A tyrosine on one of the target's helices was the landmark of this site, with both of the binder's interface helices gathered around it. The target was the polymerase beta domain protein region protein from the Microgenomates group, and the binder was an 86-residue minibinder. All structures and binding effects here are model predictions, not experimental findings.

Target sequence: MQTTDAILSTIRAHSSQLQACGVSRIGVFGSASRGDMSPTSDVDVLIDFQEGKKTYKNFISTTHTLEQALQLPVDAVTAGSISPYIKPYIEKDIRYVQI

Starting binder: MKRKIKRQIRRILRIREEEYKENGGGDEDDLEKKDKLFEFLDKIKQAVMFSPNYKEDVKKILKEYKKFKISDRIKKLLKKLLKLVQ

The two are predicted to dock like this:
């Protein structure tokens, strides 16, 4: 079972690959950020892309990179479409990795 | 329920990736500019993850799928997803 710090460290270790996918920042939230994951838990992530890099290809490449690095399923949403209503819930437990 | 919805969305995204590969890789123009299905599915995921009334919100969003040009494979999976939230 990976800890929250292990997840963040693994993501940070792959920053060159993520940067190549157009990523500027990864946020980990949900059970992974709280440290209460089960063996079947998905890793919930928020993807911030560099300006002009939010594309389907880059989203898929980012998700694949994260799943390979973490060896866990990844559920990703993008920052550009987060509504203000939802933002406070994300910010409550999100942990960021600058890419 | 939420996990089933998220897994179904992941499956749809994988199928769309396969379809882009099968069609000779016209993917960069389509993916960069106007992948309406991607934006549509991202909206559904946000509703699932964060909305207190996610079943109703997802149902409303899903009824819009008819506005897209999508394959019969993806249409079938979106209909299954609609059944899950009814």
């Amino acid at each position: 079972m990976q800890t929250t710090d292990a997840i963040l460290s693994t993501i940070r270790a792959h920053s060159s690959q993520l940067q190549a996918c157009g990523v500027s920042r990864i946020g980990v939230f949900g059970s992974a950020s709280r440290g209460d994951m089960s063996p079947t838990s998905d890793v919930d992530v928020l993807i911030d892309f560099q300006e002009g890099k939010k594309t389907y290809k880059n989203f898929i490449s980012t998700t694949h990179t994260l799943e390979q690095a973490l060896q866990l399923p990844v559920d990703a949403v993008t920052a550009g479409s987060i509504s203000p209503y939802i933002k406070p819930y994300i910010e409550k437990d999100i942990r960021y990795v600058q890419i | 329920m939420k996990r089933k919805i998220k897994r179904q969305i992941r499956r749809i995204l994988r199928i769309r990736e396969e379809e882009y590969k099968e069609n000779g890789g016209g993917d960069e123009d389509d993916l960069e500019k106007k992948d309406k299905l991607f934006e549509f599915l991202d909206k559904i995921k946000q509703a699932v993850m964060f909305s207190p009334n996610y079943k109703e919100d997802v149902k409303k969003i899903l009824k819009e799928y008819k506005k897209f040009k999508i394959s019969d494979r993806i249409k079938k999976l979106l209909k299954k997803l609609l059944k899950l939230v009814q």

That landmark was target Tyr56. Beyond it, the binder's helix 1 reached the target's acidic Asp42, Asp44 and Asp75, while helix 2 crossed the strand carrying target Ala76, Val77 and Thr78 and ended by target Phe29, Ile86 and Ile90. Every edit below is in the binder, and each variant was compared with the template, meaning the best design up to that point.

The predicted outcome of Lys6Tyr+Met49Val was a loss of binding. In helix 1, Lys6 had formed salt bridges with target Asp44 and Asp75, while Met49 in helix 2 had rested against target Phe29, Asp75 and Val77. The variant could not be placed reliably, so the missing charge, the shorter side chain or both may have been responsible.

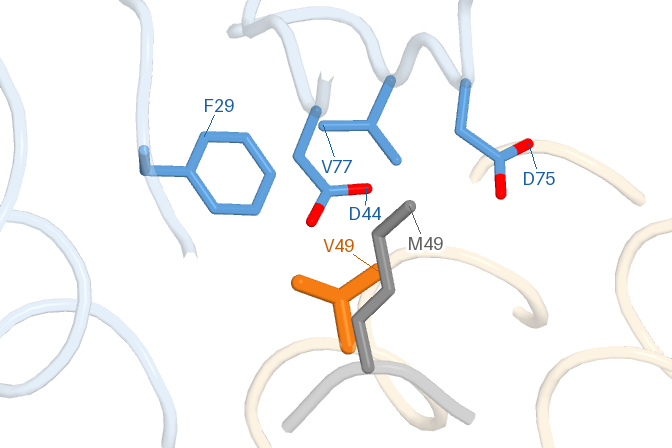
Met49Val near target Phe29, Asp44, Asp75 and Val77, with the old side chain gray, the new one orange and target residues blue. These views use one predicted model apiece and draw its polar contacts as dashes; the text follows the consensus of the predictions, so the two can differ.

In the Lys45Met variant, the binder's modelled hold was stronger. This helix 2 position gave up a hydrogen bond to the backbone of target Ala76, kept its contact with target Val77 and added packing against Asp75. An uncharged chain was probably easier to bury against this strand than a lysine. The variant became the template.

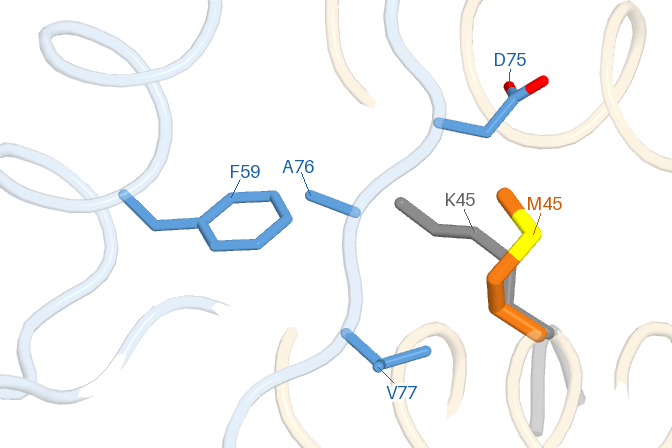
Lys45Met beside target Phe59, Asp75, Ala76 and Val77.

Swapping in Glu32Lys left predicted binding about the same. Either side chain only grazed target Thr55 from helix 2, which may explain why reversing the charge mattered so little. The edit was not kept.

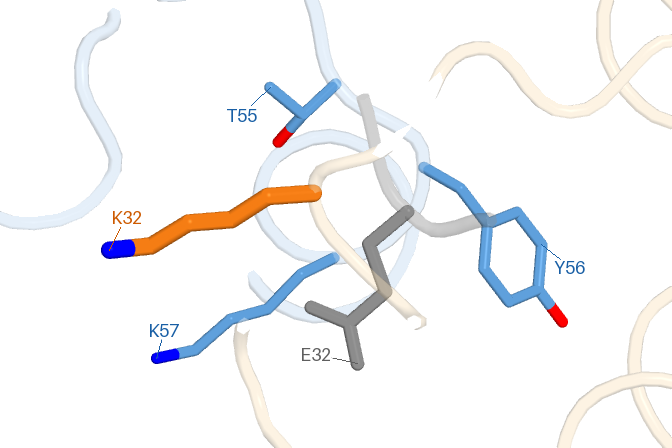
Glu32Lys near target Thr55, Tyr56 and Lys57.

For Tyr20Leu+Phe38Asn, the interface was predicted to bind far worse. Tyr20 in helix 1 had leaned on target Tyr56, and Phe38 in helix 2 had nestled among target Lys54, Thr55, Tyr56, Phe59 and Thr78. No dependable arrangement emerged. Stripping aromatic surface from around the target's tyrosine was a plausible cause, though neither edit could be singled out.

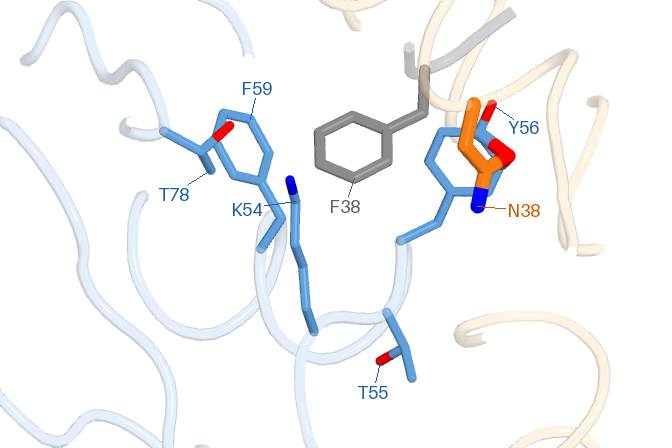
Phe38Asn among target Lys54, Thr55, Tyr56, Phe59 and Thr78.

The computed outcome of Lys6His+Glu32Tyr+Phe50Ile+Pro52Met was a large loss of binding. Lys6 had paired with target Asp44, and Phe50, at the end of helix 2, had covered target Phe29, Ile86 and Ile90. Glu32 was peripheral and the loop residue Pro52 had no lasting contact, although replacing a proline can alter a binder's shape. The complex was too uncertain to assign blame.

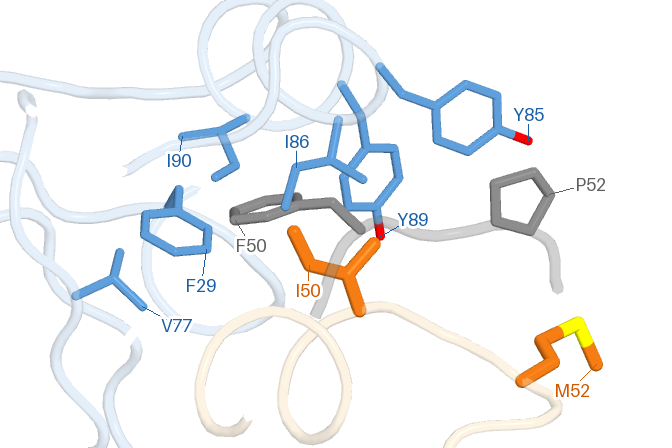
Phe50Ile and Pro52Met near target Phe29, Ile86 and Ile90.

In the Arg16Lys+Asp35Pro+Phe38Glu+Ala47Leu variant, the predicted hold was weaker. Binder position 16 still touched target Tyr56, and position 47 stayed out of the interface. Pro35, however, lost the aspartate's contact with Tyr56, and Glu38 kept only that tyrosine from the ring's former partners. A proline within helix 2 and a charge in a hydrophobic niche could both have hurt.

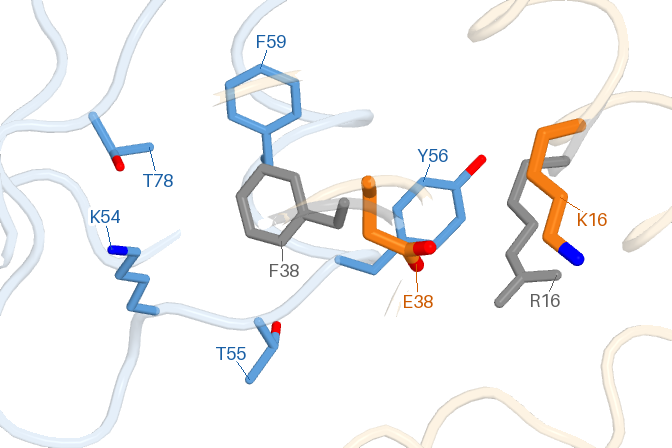
Phe38Glu and Arg16Lys around target Tyr56, Phe59 and Thr78.

Swapping in Phe38Asp alone gave a far weaker predicted binder, with no trustworthy placement on the target. This isolated the position. A short, charged aspartate presumably could not fill the space that the ring had occupied between target Tyr56, Phe59 and Thr78.

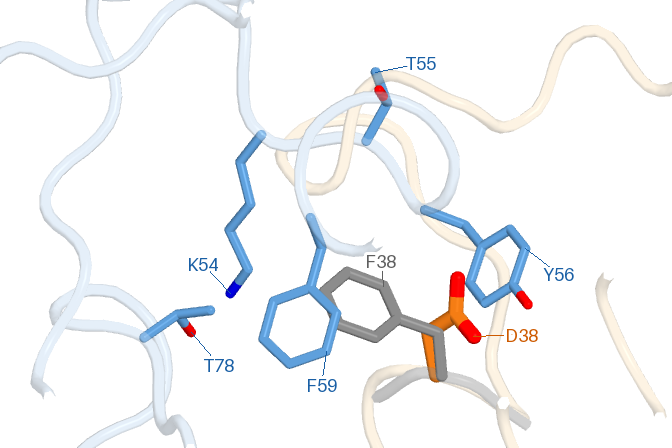
Phe38Asp laid onto the earlier design's pose, beside target Tyr56, Phe59 and Thr78.

For Leu13Arg+Arg14Tyr+Lys34Gly+Gln46Ser, the modelled interface bound better. In helix 1, Arg13 kept the leucine's contacts with target Tyr56 and Phe59 and added a hydrogen bond to the backbone of Ala76. Tyr14 traded a salt bridge with target Glu67 for a hydrogen bond and lay against His64. In helix 2, position 34 remained out of contact, while Ser46 touched target Ser81 but lost the glutamine's hydrogen bonds. The edits shared the credit, and all entered the template.

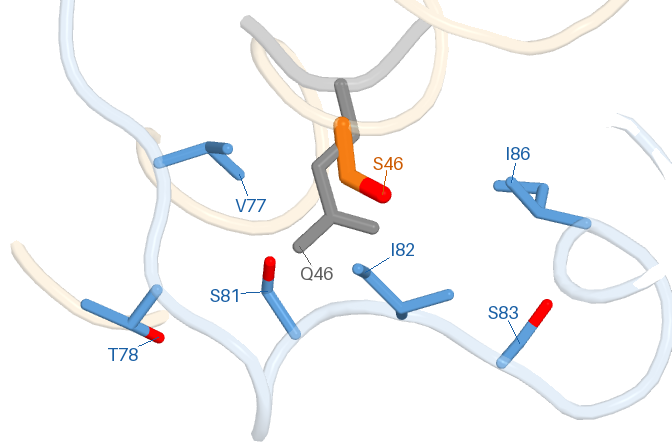
Gln46Ser beside target Val77, Ser81 and Ser83.

The predicted outcome of Lys6Tyr+Arg13Met was a large loss of binding. Tyr6 gained a hydrogen bond to the backbone of target Ala76 but gave up the salt bridge with Asp44, and Met13 lost the arginine's bond to Ala76. The binder's Arg10 also left target Asp42 and Asp75 for Glu67. Removing positive charge from helix 1 seemed to disturb its fit with the acidic patch.

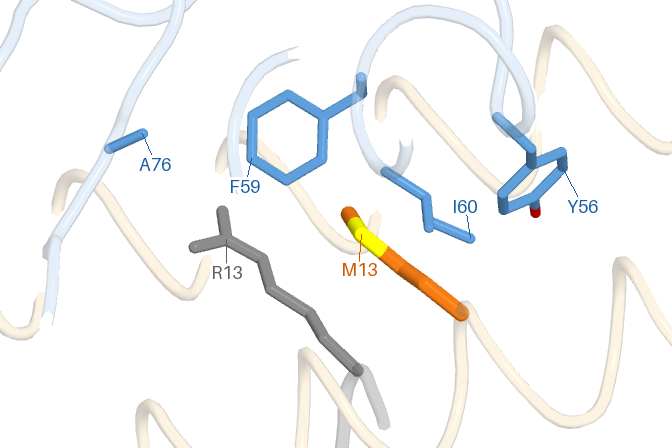
Arg13Met among target Tyr56, Phe59, Ile60 and Ala76.

In the Leu37Phe+Leu41Tyr variant, the computed hold was stronger. Neither helix 2 leucine had engaged the target consistently. Phe37 now reached target Tyr56, while Tyr41 met target Phe59 and hydrogen-bonded to the backbone of Ala76. The binder's Arg13 shifted its hydrogen bonding to target Thr63. The larger rings apparently bridged a gap, and both were carried forward.

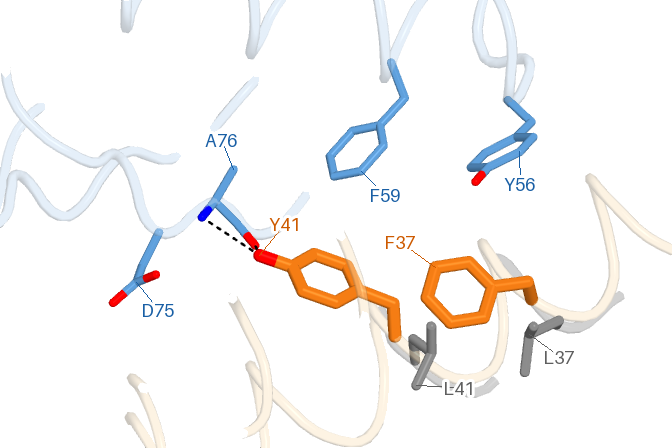
Leu41Tyr and Leu37Phe beside target Tyr56, Phe59 and Ala76.

Swapping in Lys6Glu+Tyr41Ile+Met49Leu+Phe50Tyr left a much weaker binder in the prediction. The edits put an acid where Lys6 had paired with target Asp44, removed the newly added Tyr41, and reshaped the binder's cover over target Phe29. Charge repulsion and poorer packing were both plausible, but no reliable complex was available to tell them apart.

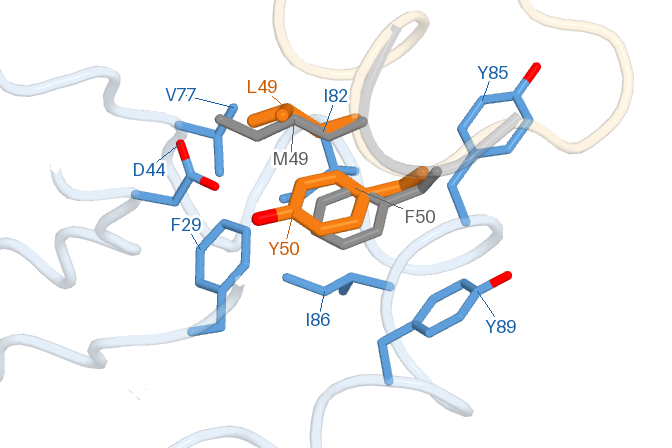
Phe50Tyr and Met49Leu laid onto the earlier design's pose, near target Phe29, Val77, Ile82 and Ile86.

For Tyr20Val+Asp42His, the interface was expected to bind far worse. Val20 fell short of target Tyr56 and Ile60. The binder's Asp42, in helix 2, had formed a salt bridge with target Lys54 and hydrogen bonds with Thr78 and Ser81, whereas histidine offered only packing. Either the lost reach or the lost polar network could have driven the drop.

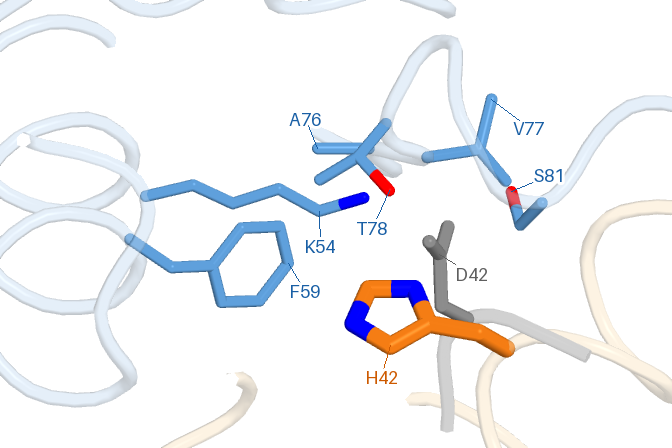
Binder edit Asp42His among target Lys54, Phe59, Thr78 and Ser81.

The modelled outcome of Arg10Met+Ser46Leu was a steep loss of binding. Arg10 in helix 1 had bridged target Asp42 and Asp75, a charge pairing that methionine cannot make. Ser46 had only brushed target Val77 and Ile82, where leucine might have been too bulky. With the variant's position unresolved, both explanations remained tentative.

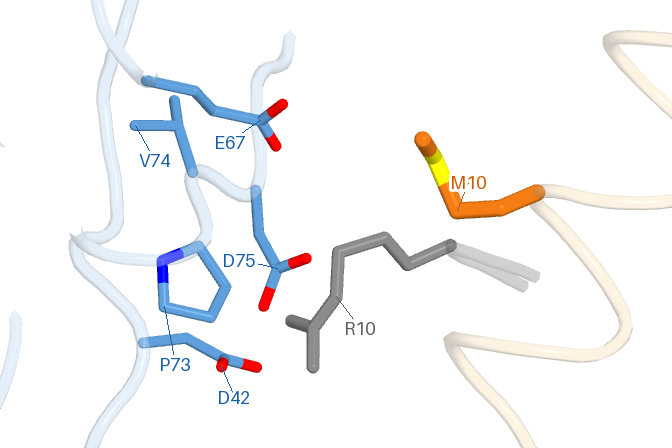
Arg10Met near target Asp42, Pro73 and Asp75.

In the Glu17Ala+Asp35Glu variant, the predicted hold was stronger. Ala17 in helix 1 still touched target Ile60, and its backbone hydrogen-bonded to target Tyr56, as did that of binder Arg16. Asp35 had only skimmed target Thr55 and Tyr56, but the longer glutamate settled against both and bonded to the tyrosine's backbone. Together the edits seemed to close the helices more snugly around that residue, and both joined the template.

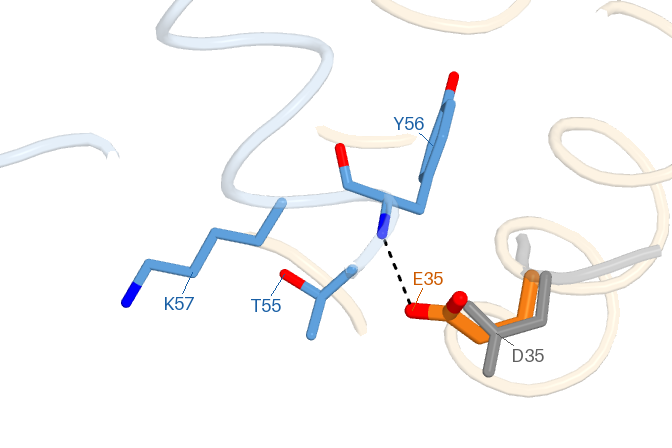
Asp35Glu beside target Thr55, Tyr56 and Lys57.

Swapping in Tyr20Glu+Phe38Val+Met49Lys+Phe50Met made predicted binding far weaker. Glu20 lost contact with target Lys57 and Ile60, Val38 with target Lys54, Thr55 and Thr78, and Met50 with target Phe29, Ile82 and Ile90. Lys49 formed salt bridges with target Asp44 and Asp75, but binder Lys6 lost its contacts there. The new charge pairs apparently could not offset so much missing packing.

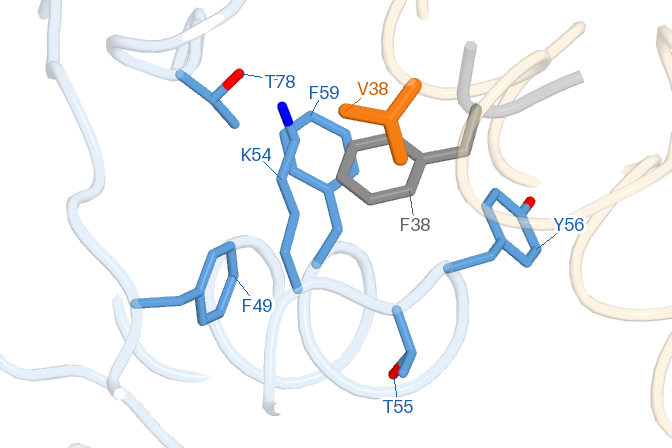
Phe38Val among target Lys54, Thr55, Tyr56, Phe59 and Thr78.

For Gly34Ala+Phe37Tyr, the computed interface bound much as before. Ala34 made firmer contact with target Tyr56 and Tyr37 kept the ring's contact there, while binder Ala17 and Tyr20 slipped off target Ile60 and Lys57, respectively. Small gains and losses may have cancelled, and the template stayed unchanged.

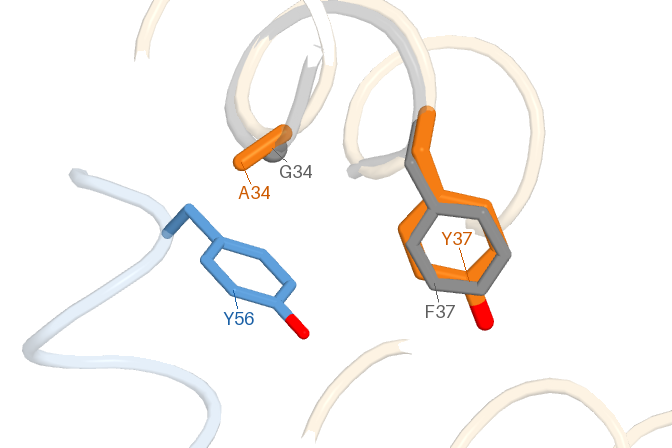
Phe37Tyr and Gly34Ala beside target Tyr56.

The predicted outcome of Tyr20Val+Phe50Met was a large loss of binding. Val20 scarcely reached target Tyr56 and no longer met Lys57 or Ile60, and binder Arg16 and Tyr41 lost hydrogen bonds to the target. Met50 kept the phenylalanine's partners, target Phe29, Ile82, Ile86 and Ile90. The contacts therefore pointed toward position 20, although a poorer fit by methionine could not be excluded.

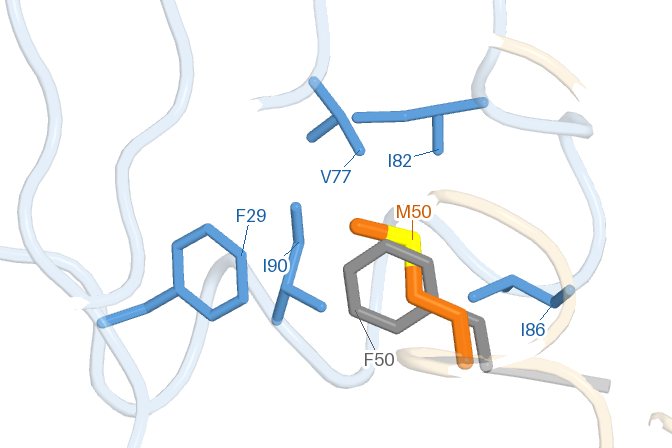
Phe50Met among target Phe29, Ile82, Ile86 and Ile90.

The best design overall was the template carrying Leu13Arg+Arg14Tyr+Glu17Ala+Lys34Gly+Asp35Glu+Leu37Phe+Leu41Tyr+Lys45Met+Gln46Ser. It was predicted to bind far better than the starting binder, and its interface was modelled with confidence.

Final binder: MKRKIKRQIRRIRYIRAEEYKENGGGDEDDLEKGEKFFEFYDKIMSAVMFSPNYKEDVKKILKEYKKFKISDRIKKLLKKLLKLVQ

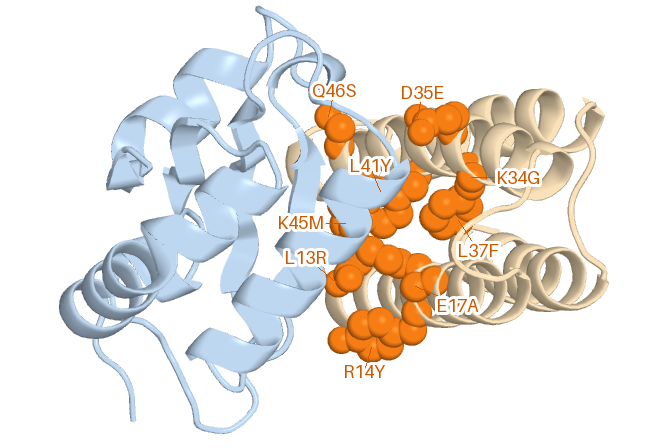
The whole final complex, with the target pale blue, the binder pale orange and side chains that differ from the start as orange spheres.

Against this target, the predictions favored enclosing Tyr56 and neighbouring Phe59 with aromatic side chains at binder positions 20, 37, 38 and 41. Phe38 had the clearest support, since it was replaced on its own, while the others were edited only in combination. A small residue at binder position 17, together with glutamate at 35, suited the same region. Along the target's strand, the models preferred methionine to lysine at binder position 45, and the best design retained binder Asp42 for its polar contacts with target Lys54, Thr78 and Ser81.

On evidence from combined edits, the predictions also favored a positive face on helix 1, with Lys6 and Arg10 meeting the target's aspartates and Arg13 reaching target Thr63 and Glu67 alongside binder Tyr14. They likewise favored keeping the hydrophobic Met49 and Phe50 over target Phe29 and its neighbours. The changes to avoid were shrinking or charging the binder's rings at 20 and 38, removing basic residues from the contact face of helix 1, and giving up established packing for new salt bridges.